Scientist: The target is a phage head-tail adapter protein, with this sequence: MINITKKLRHLVEVYGMSTTTNSLGENDSTPQLLKKAYCEIIPLNSSVKDGKANTENNQHQFKFTFRIKSIQGIKKDWFFLFEDLKYQVIYFNRDFKDNQFMEVFCIRTEE

The starting minibinder is: GPETVDEVIDRYEPRQSRLGRRLMNAYLRAGRYDDPEVESLIAANQELQAEAERLIAEALANQ

Here is the predicted structure of the unmutated complex.
């Protein structure tokens, strides 16, 4: 039986957003490192291109799989940093077939 | 007869995949979360997840 923990081999930095308010009542949101967590990172746009026409959009779409306890509190404004590249969280779903995992869908931003 | 957990999941996964693709593409077009289409699709994804969770709970209760 394959040990699923061995598949979660990428250590990423998990960032949330911290909101501050200046003296004028304006909100400012800055990234805050929350933790480091192990995950599996799978590109989504390179393996399913079955003769389909290329799109003009950025195709840097990735699925990050974490143990649920490792990513508690995840929100759409979080991002991950891995090998100096930023991966913006877009949405996430619990894996109902195996209730131990969360699948987080991200777009790699190039700035 | 009532749906099994596996039958619910099998119906849910294609809907989730389609909605997720729409959401990713909408985000790529808008470049921001506060776009009305992106916000609507995020809400739709949350509703779909809640529906699946409810149906799975019902399937488990009927076993």
């Amino acid at each position: 039986m394959i040990n699923i923990t061995k598949k979660l081999r990428h250590l990423v930095e998990v960032y949330g957003m911290s909101t501050t308010t200046n003296s004028l009542g304006e909100n400012d949101s800055t990234p805050q490192l929350l933790k480091k967590a192990y995950c599996e990172i799978i590109p989504l746009n390179s393996s399913v291109k079955d003769g389909k026409a290329n799109t003009e959009n950025n195709q840097h779409q990735f699925k990050f799989t974490f143990r649920i306890k490792s990513i508690q509190g995840i929100k759409k404004d979080w991002f991950f940093l891995f090998e100096d590249l930023k991966y913006q969280v877009i949405y996430f779903n619990r894996d109902f077939k195996d209730n131990q995992f969360m699948e987080v869908f991200c777009i790699r931003t190039e700035e | 007869g009532p749906e099994t957990v596996d039958e619910v999941i099998d119906r849910y996964e294609p809907r989730q995949s389609r909605l997720g693709r729409r959401l990713m593409n909408a985000y790529l077009r808008a470049g921001r979360y506060d776009d009305p289409e992106v916000e609507s699709l995020i809400a739709a994804n949350q509703e779909l997840q809640a529906e699946a969770e409810r149906l799975i709970a019902e399937a488990l209760a009927n076993q």

Colleague: All structures and changes in binding here come from computational prediction, not measurement.

Scientist: What happens with Q to K at position 16 and L to Q at position 28, both in the binder's first helix?

Colleague: The variant ranks better and becomes the reference. K16 trades a hydrogen bond to the target's N93 for a salt bridge with its E103. L28 lies against the target's N57 and I107, whereas Q28 keeps I107 and hydrogen-bonds to Q61. Either new polar pairing could help, but their effects can't be separated.

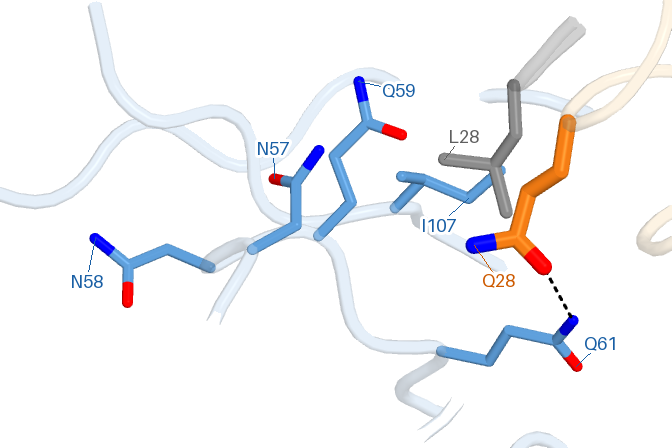
L to Q at position 28 near the target's N57, Q61 and I107, with the old side chain gray, the new one orange and target residues blue. Only one of the repeated predictions is pictured each time, with dashes for its possible hydrogen bonds; the text follows the consensus of the predictions, so the two can differ.

Scientist: And Q to R at position 49, in the second helix?

Colleague: That is predicted to be strongly deleterious, so Q49 stays. The glutamine hydrogen-bonds to the target's F92 backbone and N93 side chain. With arginine, the binder has no reliable placement. A longer, positive side chain may be unable to reproduce those bonds, though that is only an inference.

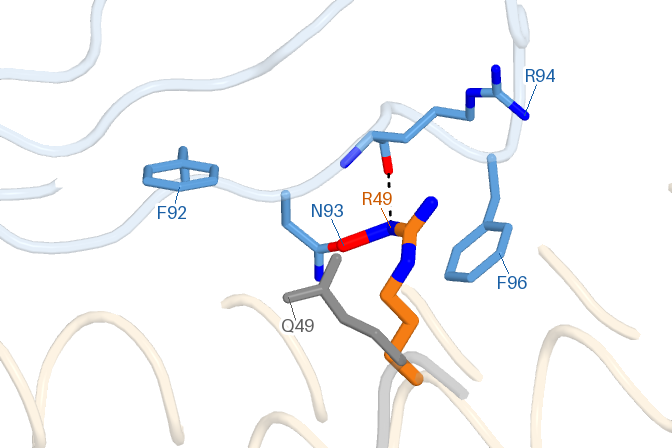
Q to R at position 49, with the target's F92, N93, R94 and F96.

Scientist: How about M to N at position 24, in the first helix?

Colleague: It ranks worse and is dropped. M24 reaches across the target's Q61, I90, Y91, F105 and C106, while asparagine only grazes Q61. The binder shifts, and its K16 loses the salt bridge. A short polar side chain probably cannot cover this largely hydrophobic patch.

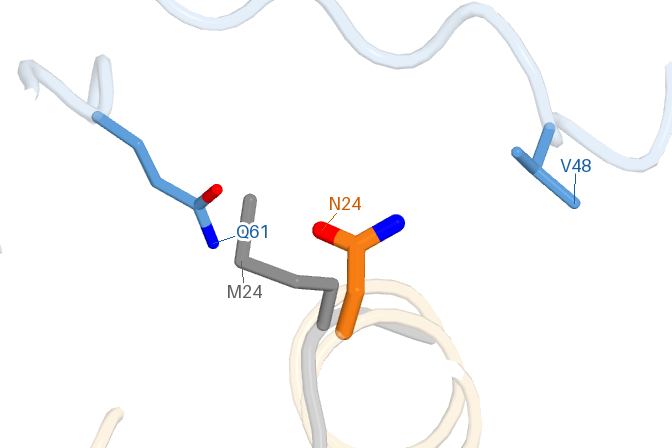
M to N at position 24 near the target's V48 and Q61, with the old binder laid onto the new pose.

Scientist: What about Q to L at position 49 together with E to N at position 53?

Colleague: This variant ranks far worse, and the reference stands. Again no dependable pose emerges. Leucine's side chain cannot make the hydrogen bonds of Q49, while E53 only brushes the target's R94 in the reference. Given the arginine result, I suspect position 49, although removing the negative charge at 53 could contribute.

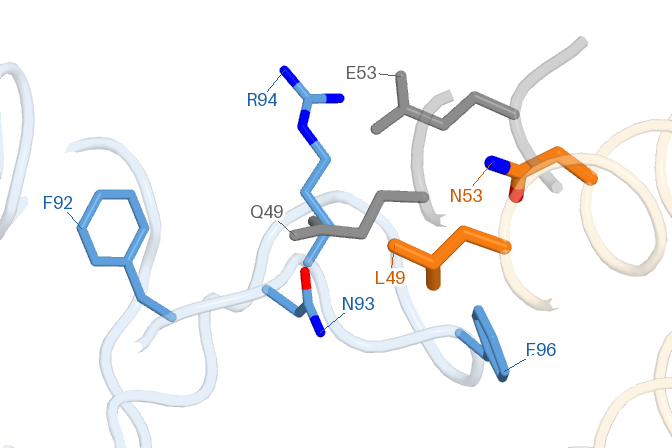
Q to L at position 49 and E to N at position 53, with the target's F92, N93, R94 and F96.

Scientist: Suppose the edit is I to Y at position 42, also in the second helix.

Colleague: That is predicted to be beneficial, giving a new reference. Isoleucine rests against the target's K76, and tyrosine keeps that contact while also reaching the target's Y91. The gain may come from a longer side chain with a polar tip suiting this mix of charged and aromatic neighbours.

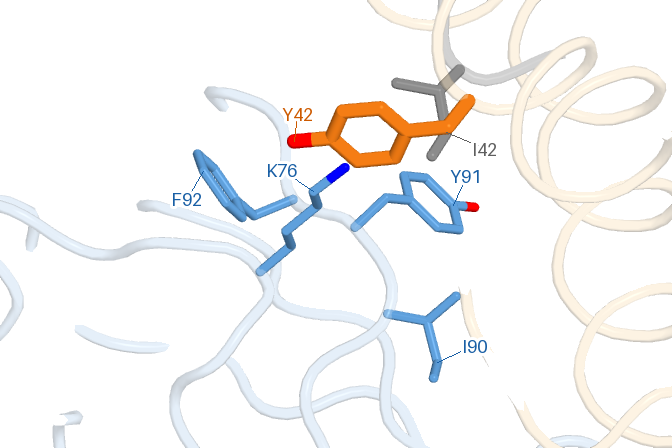
I to Y at position 42, with the target's K76, I90, Y91 and F92.

Scientist: What does N to A at position 45 do, one turn along?

Colleague: The prediction is that it is very harmful, so N45 remains. The asparagine sits against the target's Y91, while alanine makes no lasting contact. The binder's K16 picks up a hydrogen bond to the target's N93, without making up the difference. Alanine is presumably too small, or lacks a useful polar group.

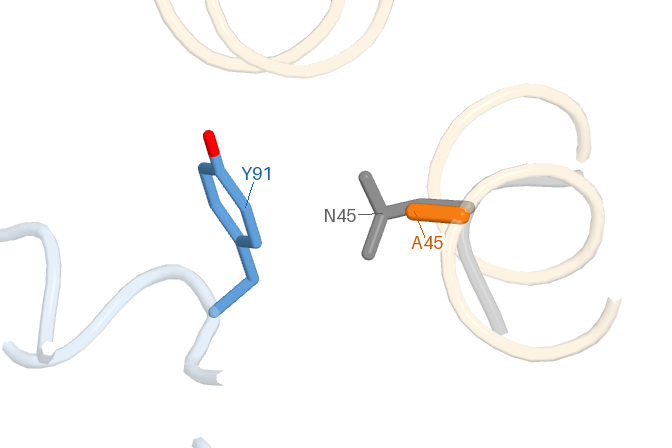
N to A at position 45, beside the target's Y91.

Scientist: Back to position 28: how does Q to I fare?

Colleague: It ranks better and is carried forward. In the reference, Q28 hydrogen-bonds to the target's Q61 and N57 backbone, and touches I107. Isoleucine retains only I107. Elsewhere, the binder's N45 swaps its contact with Y91 for a hydrogen bond to N93, and its E53 settles against R94. A branched hydrophobic side chain may suit I107, and the lost hydrogen bonds may be worth little when water can replace them.

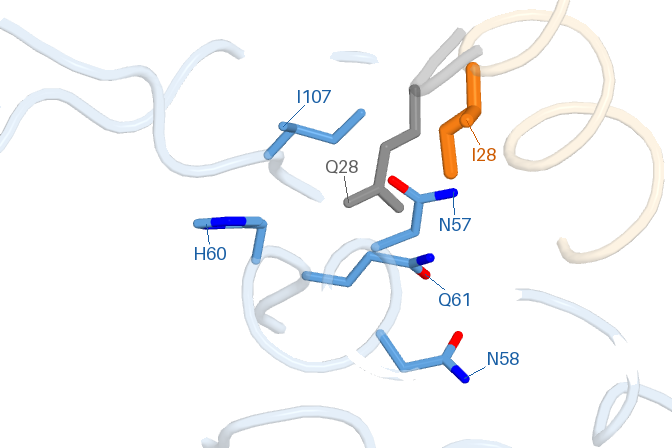
Q to I at position 28, with the target's N57, Q61 and I107.

Scientist: What if Y to F at position 12 comes with M to L at position 24?

Colleague: The pair is predicted to be deleterious and is not kept. Y12 leans on the target's F96, which phenylalanine hardly reaches. L24 keeps most of methionine's neighbours but misses the target's F105, and the binder's E53 loses its salt bridge to R94. Methionine's longer reach may matter, but so may the tyrosine hydroxyl.

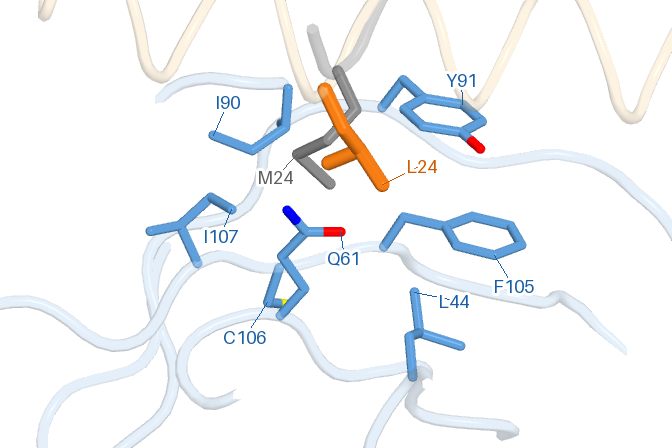
M to L at position 24, with the target's Q61, I90, Y91, F105 and I107.

Scientist: What comes of E to Q at position 13, G to V at position 20 and Y to Q at position 33?

Colleague: Together they are predicted to be helpful, and all three enter the reference. In the first helix, Q13 removes a negative charge near the target's D95, though it only skims F96 and K97. G20 offers a backbone hydrogen bond to the target's Y91, whereas valine nestles against Y91 and F105. In the loop, Q33 gives up tyrosine's hydrogen bonds to the target's K76, Q88 and V89, but stays against K76 and bonds to the I90 backbone. The binder's R21 also gains contacts with the target's L44 and Q61. Less repulsion and better hydrophobic filling are plausible reasons, but no single edit can take the credit.

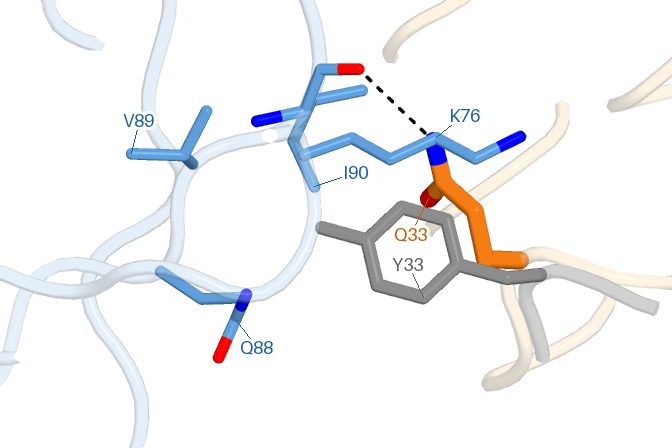
Y to Q at position 33, with the target's K76, Q88, V89 and I90.

Scientist: And L to K at position 23 with Y to H at position 42?

Colleague: That combination ranks much worse, so neither edit stays. L23 lies on the target's I90 and Y91, where lysine finds no stable contact. H42 still touches the target's K76 and Y91 and adds F92. The binder moves, losing its K16 salt bridge and the contact of its V20 with F105. A charge at a hydrophobic site seems the likelier cause, though histidine may share the blame.

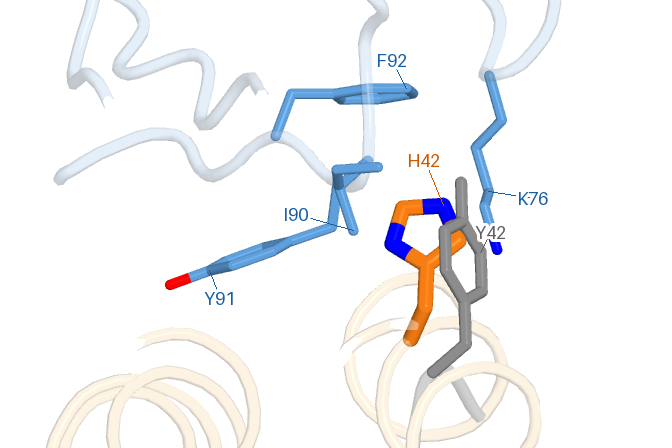
Y to H at position 42, with the target's K76, I90, Y91 and F92.

Scientist: What if L to K at position 23 is paired with R to K at position 21?

Colleague: This is predicted to be severely harmful and is set aside. R21 hydrogen-bonds to the target's L44 backbone, N45 and Q61. Lysine keeps the charge but lacks arginine's broad hydrogen-bonding head, and neither new lysine holds a contact. The pose shifts and the binder's K16 again loses E103. With K23 present, the cost of K21 alone is unknown.

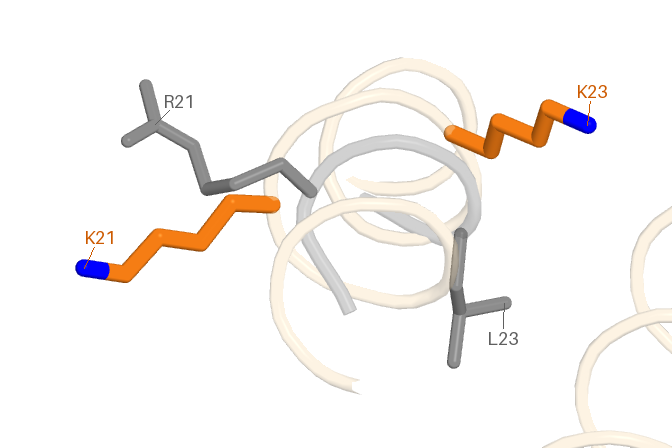
R to K at position 21 and L to K at position 23, with the old binder laid onto the new pose and no target residue close enough to draw.

Scientist: How does I to L at position 56 compare, late in the second helix?

Colleague: It is predicted to be neutral, and the reference keeps I56. Both side chains rest on the target's F96, which suggests that their exact branching matters little there.

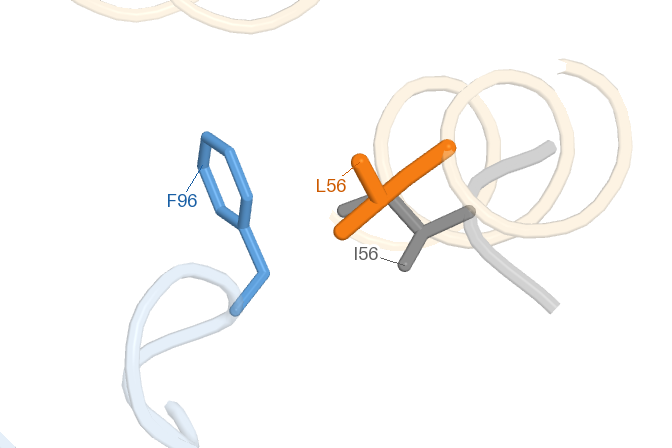
I to L at position 56, beside the target's F96.

Scientist: And I to V at position 9 plus I to M at position 56?

Colleague: The variant ranks about the same, leaving the reference unchanged. Valine keeps the target's K97 but loses F96, while methionine maintains position 56's contact with F96. The binder's Q13 gains a hydrogen bond to K97. This region seems to accept modest hydrophobic swaps, unless the effects cancel.

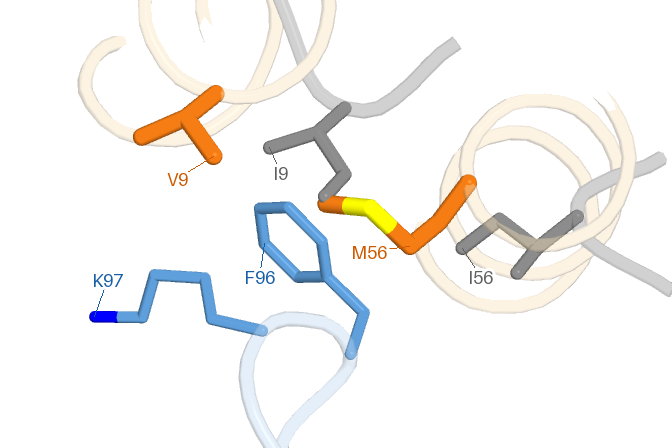
I to V at position 9 and I to M at position 56, with the target's F96 and K97.

Scientist: What about L to K at position 23 alongside I to E at position 56?

Colleague: It ranks far worse and is discarded. No trustworthy pose is found. Charges replace hydrophobic side chains that cover the target's I90 and Y91 at one site and F96 at the other. Every variant with K23 fares badly, which casts suspicion on it, but it never appears alone, and E56 could also hurt.

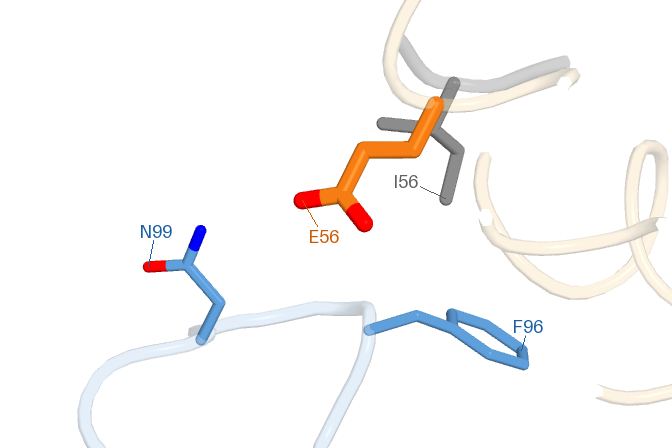
I to E at position 56 near the target's F96 and N99, with the variant laid onto the earlier design's pose.

Scientist: What happens with Y to N at position 42?

Colleague: That edit is predicted to be harmless, though with no gain, so Y42 stays. Asparagine replaces the ring's packing against the target's K76 and Y91 with a hydrogen bond to K76, and the binder's L23 loses touch with I90. An aromatic ring is apparently not essential here, perhaps because the polar bond compensates.

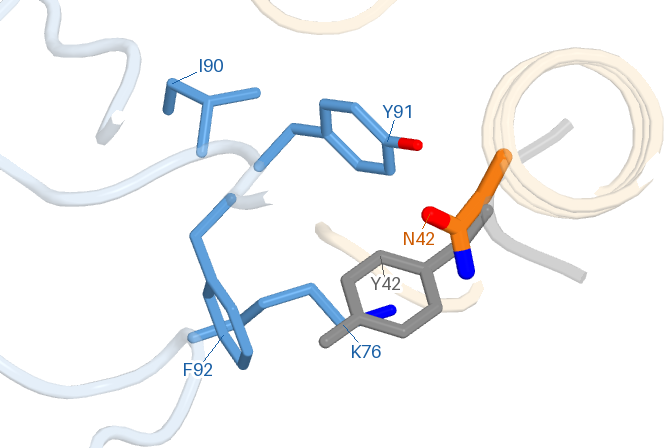
Y to N at position 42, with the target's K76, I90, Y91 and F92.

Scientist: And A to G at position 52?

Colleague: The ranking is essentially unchanged, and A52 is retained. Alanine's methyl group meets the target's F96, which glycine scarcely contacts. The binder's E53 now lies against that ring, possibly offsetting the loss.

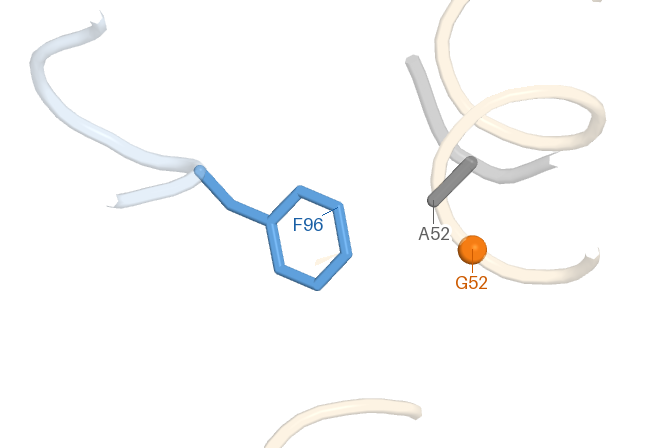
A to G at position 52, beside the target's F96.

Scientist: Which design comes out best overall?

Colleague: The current reference, which ranks far better than the start and has a confidently predicted interface. It carries Q13, K16, V20, I28, Q33 and Y42: GPETVDEVIDRYQPRKSRLVRRLMNAYIRAGRQDDPEVESLYAANQELQAEAERLIAEALANQ

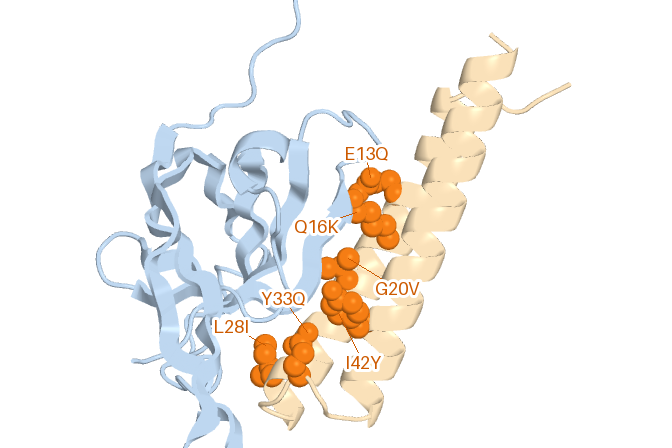
The whole final complex, with the target pale blue, the binder pale orange and side chains that differ from the start as orange spheres.

Scientist: So what does this target want from a binder?

Colleague: The predictions favor hydrophobic cover for the target's strand residues I90, Y91, F105 and I107. The binder supplies it through V20, L23, Y27, a branched I28 and a long, flexible M24. Around that patch, they favor keeping the binder's N45 by Y91 and its Q49 by N93 and the neighbouring backbone. K16 paired with the target's E103, R21 reaching L44 and Q61, and an uncharged position 13 near D95 also belong to the best design, although their individual worth is unresolved.

There is more freedom by the target's K76, where tyrosine or asparagine serves at position 42, and around its F96, where position 56 accepts isoleucine, leucine or methionine. The predictions argue against a short polar residue at 24, alanine at 45 and replacing the glutamine at 49. Judging from combined edits only, they also argue against a charge at 23.